# Fitting a nanobody to a mixed polar and hydrophobic site

How can a binder cover hydrophobic side chains while accommodating the charges around them? This site on a demethylmenaquinone methyltransferase family protein poses that problem, mixing leucine and phenylalanine with lysine, aspartate and glutamate on a mostly helical surface.

Target sequence: MAPLVPKQLSTKEVIKFLSAYTACDVSDALNQQGIVHGGLIPNLVNRSPVLNQASAVGKAYTVLYALKSDPRPAVKQSYIDEVPEDAIVVLGLPLELQLATAPYQRVTNALYGGLMSTRARYRKANGSVILGNIRDLDEHNELKYPVWSYGVGTTANGPVAKVVGINVPLEIKVTSSDPKKDEEILKINPGDYIVADKNGVVKIEDNEKLGEVLDYIPKRVEADTNVSKDIKDGKPAAESQKYWRGKI

Starting nanobody (VHH): EVQLVESGGGLVQPGGSLRLSCAASGFSFKFYVMSWVRQAPGKGLEWVATILPNPSSTDYVDSVQGRFTISRDNAKKSLYLQMNSLRAEDTAVYYCARVKPSLYRSAEGIDKRGQGTLVTVSS

Predicted complex (target, then binder):
């Protein structure tokens, strides 16, 4: 047996584990930890469904675009040539280009297209999340490379935008459940775990609470499977949920 | 009640093979990370191998890599360990364990284990 001192899981171990579960399962575990929005990165739609693909899981490799007029210098390297294995590529715009809460933002041009997916797949990234528009839908699908985005657009970003940051935090305006707030700021950090499927996109911070999130998931899925069985046998939902979830 | 029952241990010569089995009951086996751990005479527990709910996802301690294969049959609620090219240092009581995903290489991660099955590798 390894020493009794707890060891931190490797990135690959976390990814392999999370790949067995849905984005909803992860949100349930995050809710249990007091994260009321369950880590949801809202308003993203899968644009390249891969037949029989369960989910895409990886660590965020964040990329910040800005308008060409932005005073920050353009990054000289192509961000896509540096994508690490097992990454989820995450592209976003700064707050000043967000006209309202997600998905409303100033740049209609596609931030991402088929050549970027071709390169990301070659580098063994696990998928891409675009907080904006994409193009070349057939190319993503032919590659069987999963992509999520707010929307679609036909035209490349080169005439209007440039990359100003790689592996920097992304901030997005999202709606708030608090009736006193019109919006909240959601932050996506480099190295956050991303779990994405047809239900949407969820982030998990790689911090000291990660283990508790992972340890909860199987117990909750088991409980809810038993609840489903009870309901199909004619038992009331509220009683079944209380019973099985109370045994966690 | 959670139960894990190991079988398939015995006496075998060096270079030989054994297949261990573990029958699980009292929980939804298919959702849980499962491990084999062992305890050699006079020593503490040693992690041997782990298999995730996705059965293609496995991990092994370096000393058994390439010789042992962990597998599971979720429909039969069964865990297996195929042990090939056995060595004297593999002599131990082998335990089937349900483990916390966050700590599967550690004794602290063991939620439940069975009574064990003895494997003796000797001339």
């Amino acid at each position: 047996m390894a020493p009794l001192v707890p060891k931190q899981l490797s990135t690959k171990e976390v990814i392999k584990f999370l790949s067995a579960y849905t984005a909803c399962d992860v949100s349930d575990a995050l809710n249990q930890q007091g994260i009321v929005h369950g880590g949801l990165i809202p308003n993203l739609v899968n644009r390249s469904p891969v037949l029989n693909q369960a989910s895409a899981v990886g660590k965020a490799y964040t990329v910040l675009y800005a308008l060409k007029s932005d005073p920050r210098p353009a990054v000289k390297q192509s961000y896509i040539d540096e994508v690490p294995e097992d990454a989820i590529v995450v592209l976003g715009l700064p707050l000043e280009l967000q006209l309202a809460t997600a998905p409303y933002q100033r740049v209609t041009n596609a931030l991402y297209g088929g050549l970027m997916s071709t390169r990301a797949r070659y580098r063994k990234a696990n998928g891409s999340v675009i907080l904006g528009n994409i193009r070349d839908l057939d190319e993503h699908n032919e590659l069987k490379y999963p992509v999520w985005s707010y929307g679609v657009g036909t035209t490349a970003n080169g005439p209007v935008a440039k990359v100003v940051g790689i592996n920097v935090p992304l901030e997005i305006k999202v709606t708030s459940s608090d009736p006193k707030k019109d919006e909240e700021i959601l932050k996506i950090n480099p190295g956050d775990y991303i779990v994405a499927d047809k239900n949407g996109v969820v982030k998990i911070e790689d911090n000291e609470k990660l283990g508790e999130v992972l340890d909860y998931i199987p117990k909750r899925v088991e409980a809810d499977t038993n609840v489903s069985k009870d309901i199909k046998d004619g038992k009331p939902a509220a009683e079944s949920q209380k019973y099985w979830r109370g045994k966690i | 009640e959670v139960q894990l029952v190991e079988s398939g241990g015995g006496l075998v010569q060096p270079g030989g093979s054994l297949r261990l089995s573990c029958a699980a009951s009292g929980f939804s086996f298919k959702f849980y990370v499962m491990s084999w751990v062992r305890q050699a005479p006079g020593k503490g527990l040693e992690w041997v191998a782990t298999i995730l709910p996705n059965p293609s996802s496995t991990d092994y301690v370096d000393s058994v890599q390439g010789r042992f294969t962990i597998s599971r049959d979720n429909a039969k609620k069964s865990l297996y360990l195929q042990m090939n090219s056995l060595r004297a240092e593999d002599t131990a009581v082998y335990y089937c364990a349900r483990v916390k995903p966050s700590l599967y290489r550690s004794a602290e991660g063991i939620d439940k284990r069975g009574q064990g099955t003895l494997v003796t590798v000797s001339s």

All structures and binding outcomes here come from computation, not measurement. Numbering is sequential along each chain. Each candidate is built on and compared with the running best, initially the starting nanobody.

## P101W

Problem: Is binding preserved, improved or reduced following P101W?

Solution: Predicted binding is greatly reduced. The binder's CDR3 proline rests against target F17, L214 and D215, whereas the tryptophan variant cannot be placed reliably. Its rings probably need more room than exists here. Proline stays.

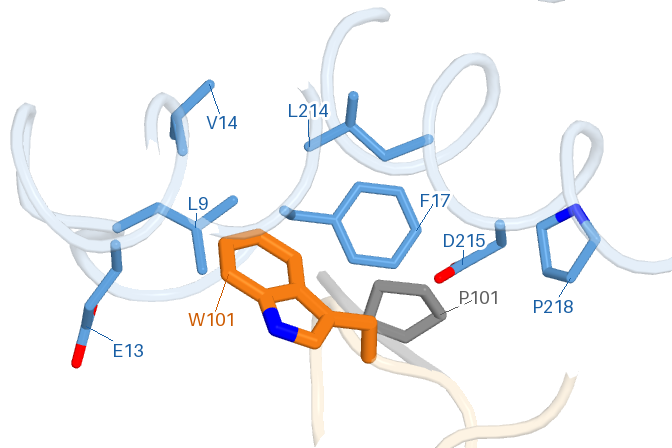
P101W, with the old side chain gray, the new one orange, and target residues including F17, L214 and D215 blue. Throughout, dashed lines are the polar contacts of just the one model drawn; the discussion ignores those that don't recur across predictions.

## P101V

Problem: Would one expect P101V to bind less well than the running best?

Solution: No; better binding is expected. Valine keeps target F17 and L214, reaches target L9 and hydrogen-bonds through its backbone to target D215. It plausibly helps by supplying the backbone NH that proline lacks while staying compact. Binder R105 also gains a backbone hydrogen bond to target Q8. P101V is carried forward.

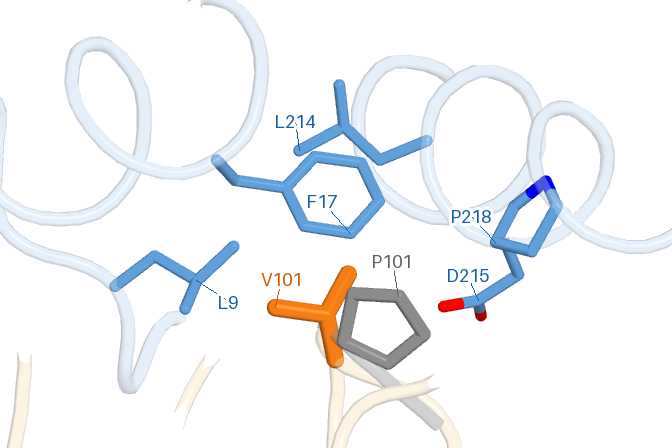
P101V beside target L9, F17, L214 and D215.

## S28L+R105F

Problem: Does S28L+R105F lose predicted affinity for the target?

Solution: No, it gains predicted affinity. In CDR1, leucine retains serine's backbone hydrogen bond to target E222 and adds contact with target T225. In CDR3, phenylalanine gives up arginine's backbone bond to target Q8 but lies against target K7 and Q8. Binder D59 gains a salt bridge to that lysine, although binder F31 and Y32 lose some contact. Added nonpolar packing may help, but neither edit can be credited alone. Both are kept.

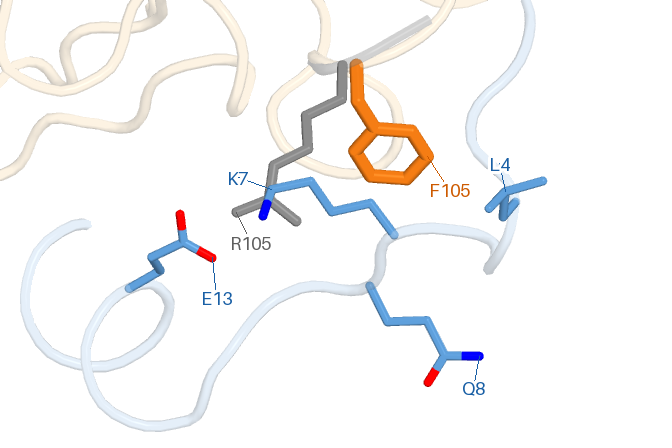
R105F beside target K7, Q8 and E13.

## L52V+V101I

Problem: Would ordering L52V+V101I give me a better binder than I have now?

Solution: No, a much worse one is predicted. Shortening the CDR2 leucine preserves contact with target K16 but loses target F17, while isoleucine at 101 keeps valine's partners. Uncovering the aromatic ring may be costly, though crowding by isoleucine could also contribute. Neither edit is kept.

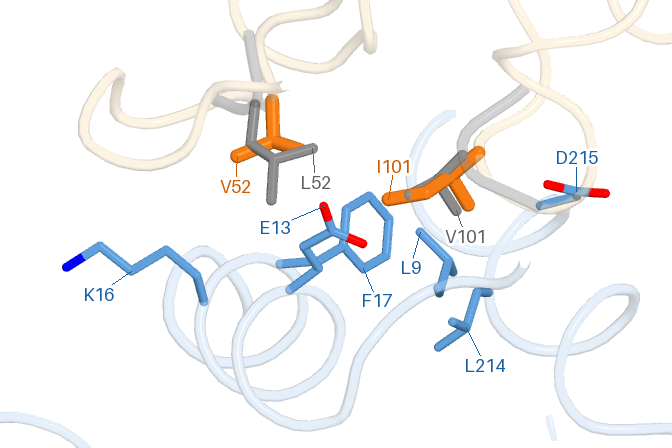
L52V+V101I near target K16, F17, L214 and D215.

## F27E+S56A

Problem: F27E+S56A: good idea or bad idea for binding?

Solution: Predicted binding drops sharply. Binder F27 only grazes target E222, and its replacement forms a salt bridge with target K229. Alanine loses serine's faint contact with target K16. Despite new contacts elsewhere, binder L28 loses its backbone bond to target E222, and binder L52 leaves target K16 and F17. These losses apparently outweigh the gains, and both edits are dropped.

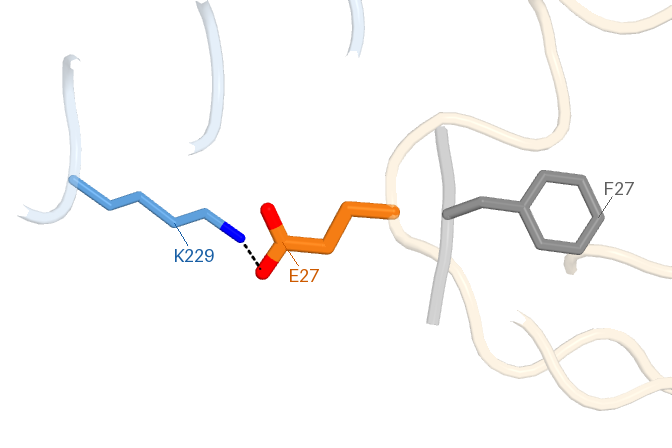
F27E near target K229, with the old binder laid onto the new pose.

## S102F+F105R

Problem: Does S102F+F105R preserve, improve or reduce binding?

Solution: It greatly reduces modelled binding. Binder S102 hydrogen-bonds to target D215 through both backbone and hydroxyl. Phenylalanine reaches target L9 but forfeits those bonds, probably a poor exchange beside a carboxylate. Arginine at 105 loses target Q8, and binder L52 leaves target K16 and F17, so the cause may be shared. The running best stands.

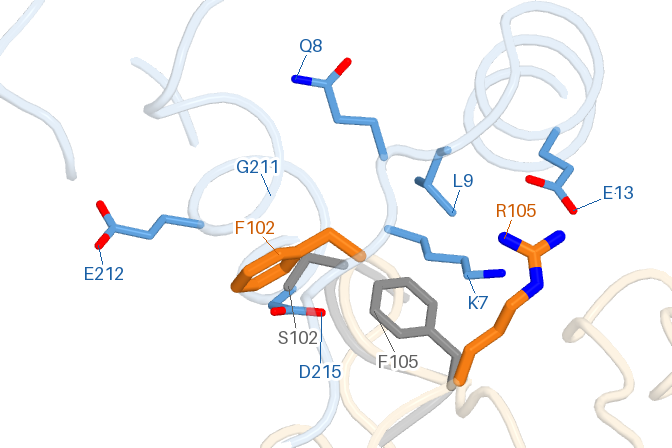
S102F+F105R near target K7, Q8, L9, G211 and D215.

## Y104F

Problem: Is Y104F expected to weaken binding?

Solution: Yes, much weaker binding is predicted. This CDR3 tyrosine touches target K7, L9 and E13 and hydrogen-bonds to the glutamate. Phenylalanine loses that bond and the lysine contact, the pose shifts, and binder K100 leaves target D215. The hydroxyl appears to anchor the loop, and tyrosine stays.

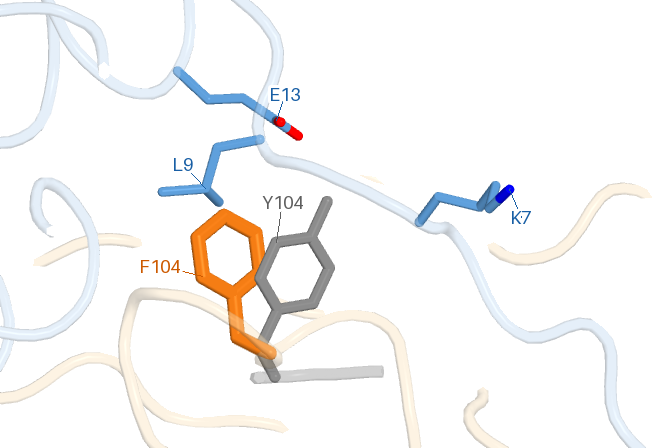
Y104F beside target K7, L9 and E13.

## S57V+V101P

Problem: Does S57V+V101P lose affinity?

Solution: Yes, predicted affinity is lost. Valine at CDR2 position 57 touches target K16, as serine does. Proline at 101 retains target F17 and L214 but cannot donate the backbone hydrogen bond to target D215, a likely cost given the earlier comparison. Binder L52 and Y104 also lose some packing. Neither edit advances.

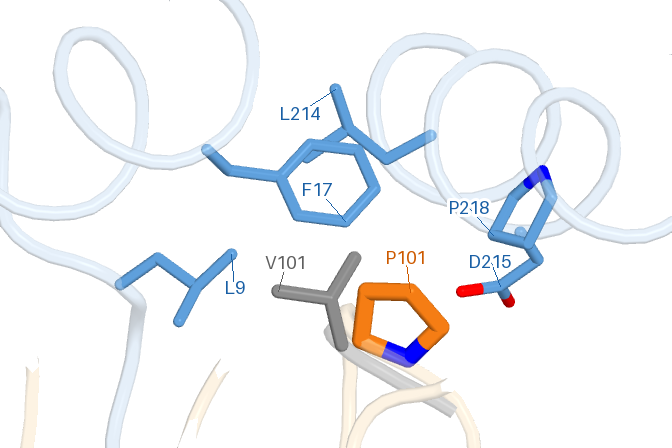
V101P beside target F17, L214 and D215.

## V101N+F105W

Problem: Would ordering V101N+F105W give me a better binder?

Solution: No, the prediction is a far worse binder. Asparagine keeps valine's contacts and adds a hydrogen bond to the backbone of target L214. Tryptophan trades target Q8 for L9, and binder S57 leaves target K16. The contacts alone do not explain the drop, though burying a polar amide beside target F17 may be costly. Both edits are discarded.

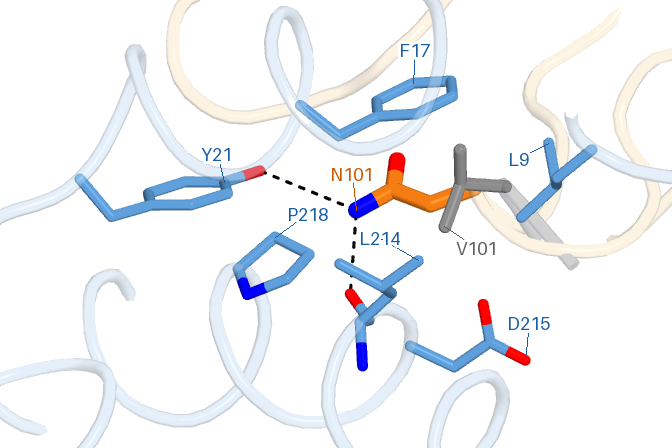
V101N among target L9, F17, L214 and D215.

## F31K+D111E

Problem: F31K+D111E: good or bad for binding?

Solution: Good; computed affinity rises. In CDR1, lysine preserves phenylalanine's contacts with target Y21 and V221 and adds a hydrogen bond to the backbone of target A20. In CDR3, aspartate scarcely reaches target K219, whereas the longer glutamate forms a salt bridge. Binder Y32 also meets that lysine, while binder L28 leaves target T225. Either new polar contact could explain the gain. Both edits are carried forward.

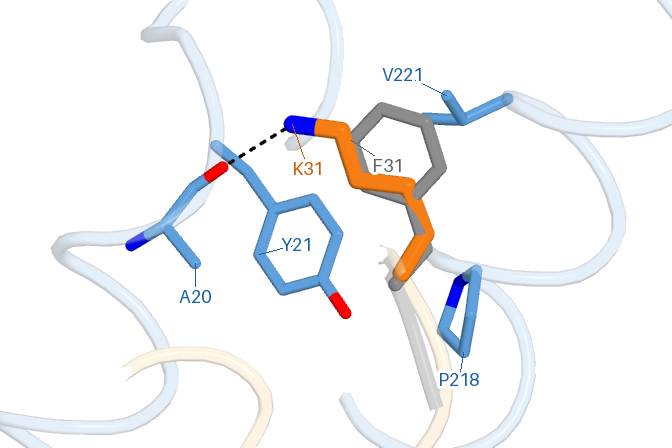
F31K beside target A20, Y21 and V221.

## S57L+V101L

Problem: Is binding preserved, improved or reduced following S57L+V101L?

Solution: Reduced, by prediction. Leucine at 57 extends beyond target K16 to K12 and E13, and leucine at 101 keeps valine's partners. No lost contact explains the result; a greasy group among charges or a tighter fit at 101 might. The running best is unchanged.

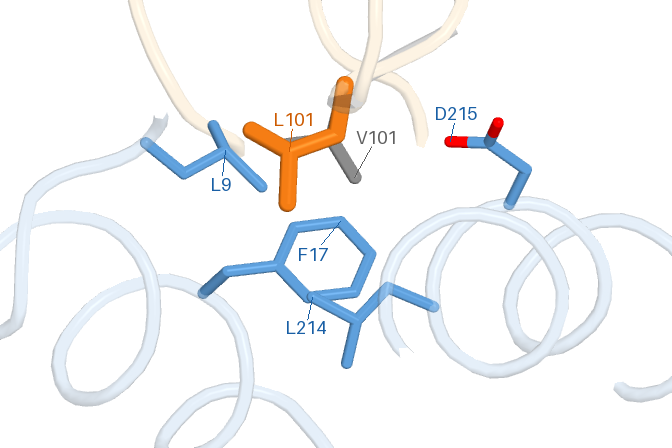
V101L beside target L9, F17, L214 and D215.

## E111R

Problem: Is E111R expected to bind less well than the running best?

Solution: Yes, far weaker binding is predicted. Glutamate's salt bridge to target K219 disappears, and arginine finds no lasting partner, plausibly because like charges repel. Binder Y104 also loses target K7, and binder F105 loses target Q8. Glutamate stays.

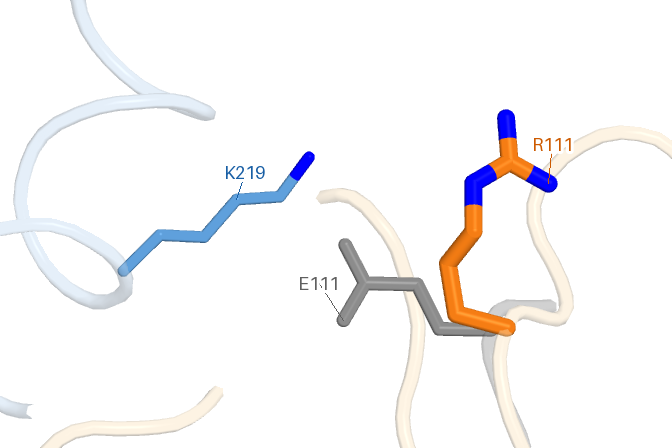
E111R near target K219.

## V101A+F105R

Problem: Does V101A+F105R lose affinity for the target?

Solution: Yes, modelled affinity falls. Alanine keeps target F17 and the backbone bond to target D215 but falls short of target L9 and L214. Arginine retains target K7 and loses Q8. Thinner packing at either position could be responsible, and neither edit is kept.

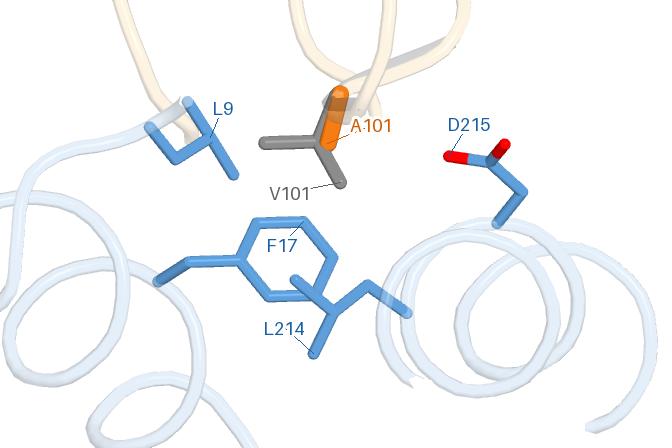
V101A near target L9, F17, L214 and D215.

## L28K+L52Q

Problem: Would ordering L28K+L52Q improve on my current binder?

Solution: No, a worse binder is predicted. Lysine keeps the backbone bond to target E222 and trades target V221 for T225. Glutamine hydrogen-bonds to the backbone of target E13 and F17 but leaves target K16. Binder K31 also loses its bond to target A20 and its packing against target Y21. The new bonds seemingly fail to repay these losses, and both leucines stay.

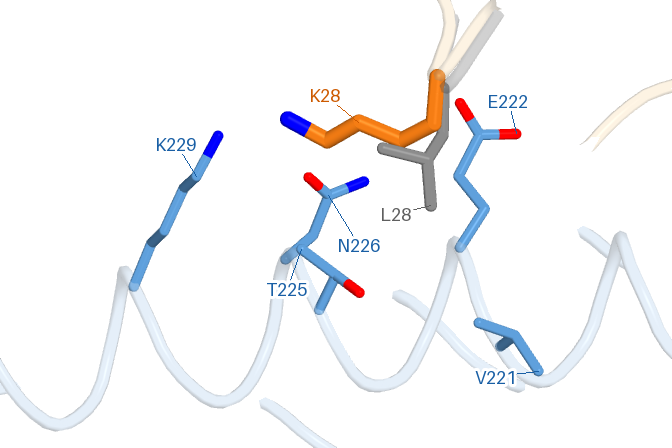
L28K near target V221, E222 and T225.

## Y104N+F105D

Problem: Y104N+F105D: good idea or bad idea for binding?

Solution: Predicted binding falls steeply. The two aromatic rings together cover target K7, Q8, L9 and E13, and neither small polar replacement holds a consistent contact. The pose shifts, and binder K31, Y32 and L52 lose packing, suggesting that the rings help position the other loops. Both edits are dropped.

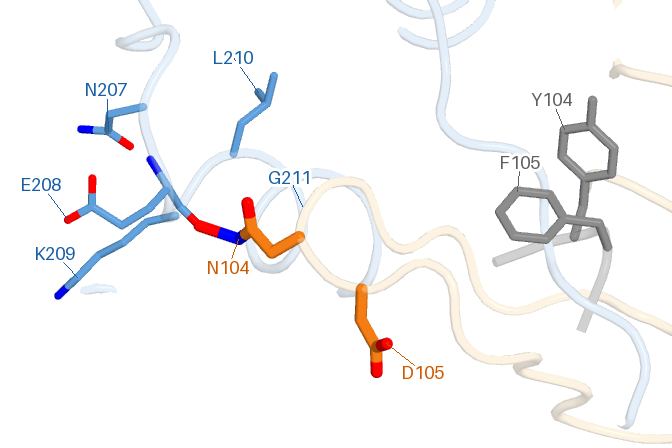
Y104N+F105D with target N207 through G211, the old binder laid onto the new pose.

## The overall best

The best design carries S28L+F31K+P101V+R105F+D111E. It has a confidently modelled interface and is predicted to bind far better than the start.

Final sequence: EVQLVESGGGLVQPGGSLRLSCAASGFLFKKYVMSWVRQAPGKGLEWVATILPNPSSTDYVDSVQGRFTISRDNAKKSLYLQMNSLRAEDTAVYYCARVKVSLYFSAEGIEKRGQGTLVTVSS

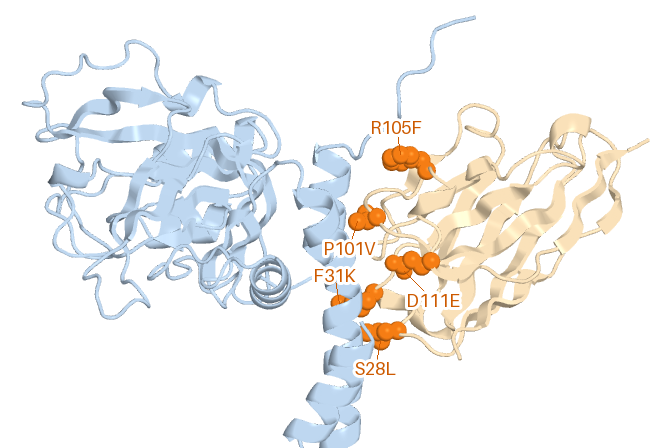
The final complex, with the target pale blue, the binder pale orange and side chains that differ from the start as orange spheres.

## What this target wants

In CDR3, the predictions favor a compact hydrophobic residue at 101, with valine meeting target L9, F17 and L214 and offering its backbone NH to target D215. They also favor tyrosine's hydroxyl at 104 for target E13 and glutamate at 111 for target K219.

Less certainly, because the evidence comes from paired edits, they favor serine at 102 for target D215, phenylalanine at 105 against target K7 and Q8, and leucine at 52 over target K16 and F17. The same holds for leucine at 28 beside target E222 and lysine at 31 reaching the backbone of target A20.

The predictions argue against great bulk or proline at 101, removing the hydroxyl at 104, and positive charge at 111. An extra hydrogen bond or salt bridge is no assurance of better predicted binding, especially when established contacts are lost.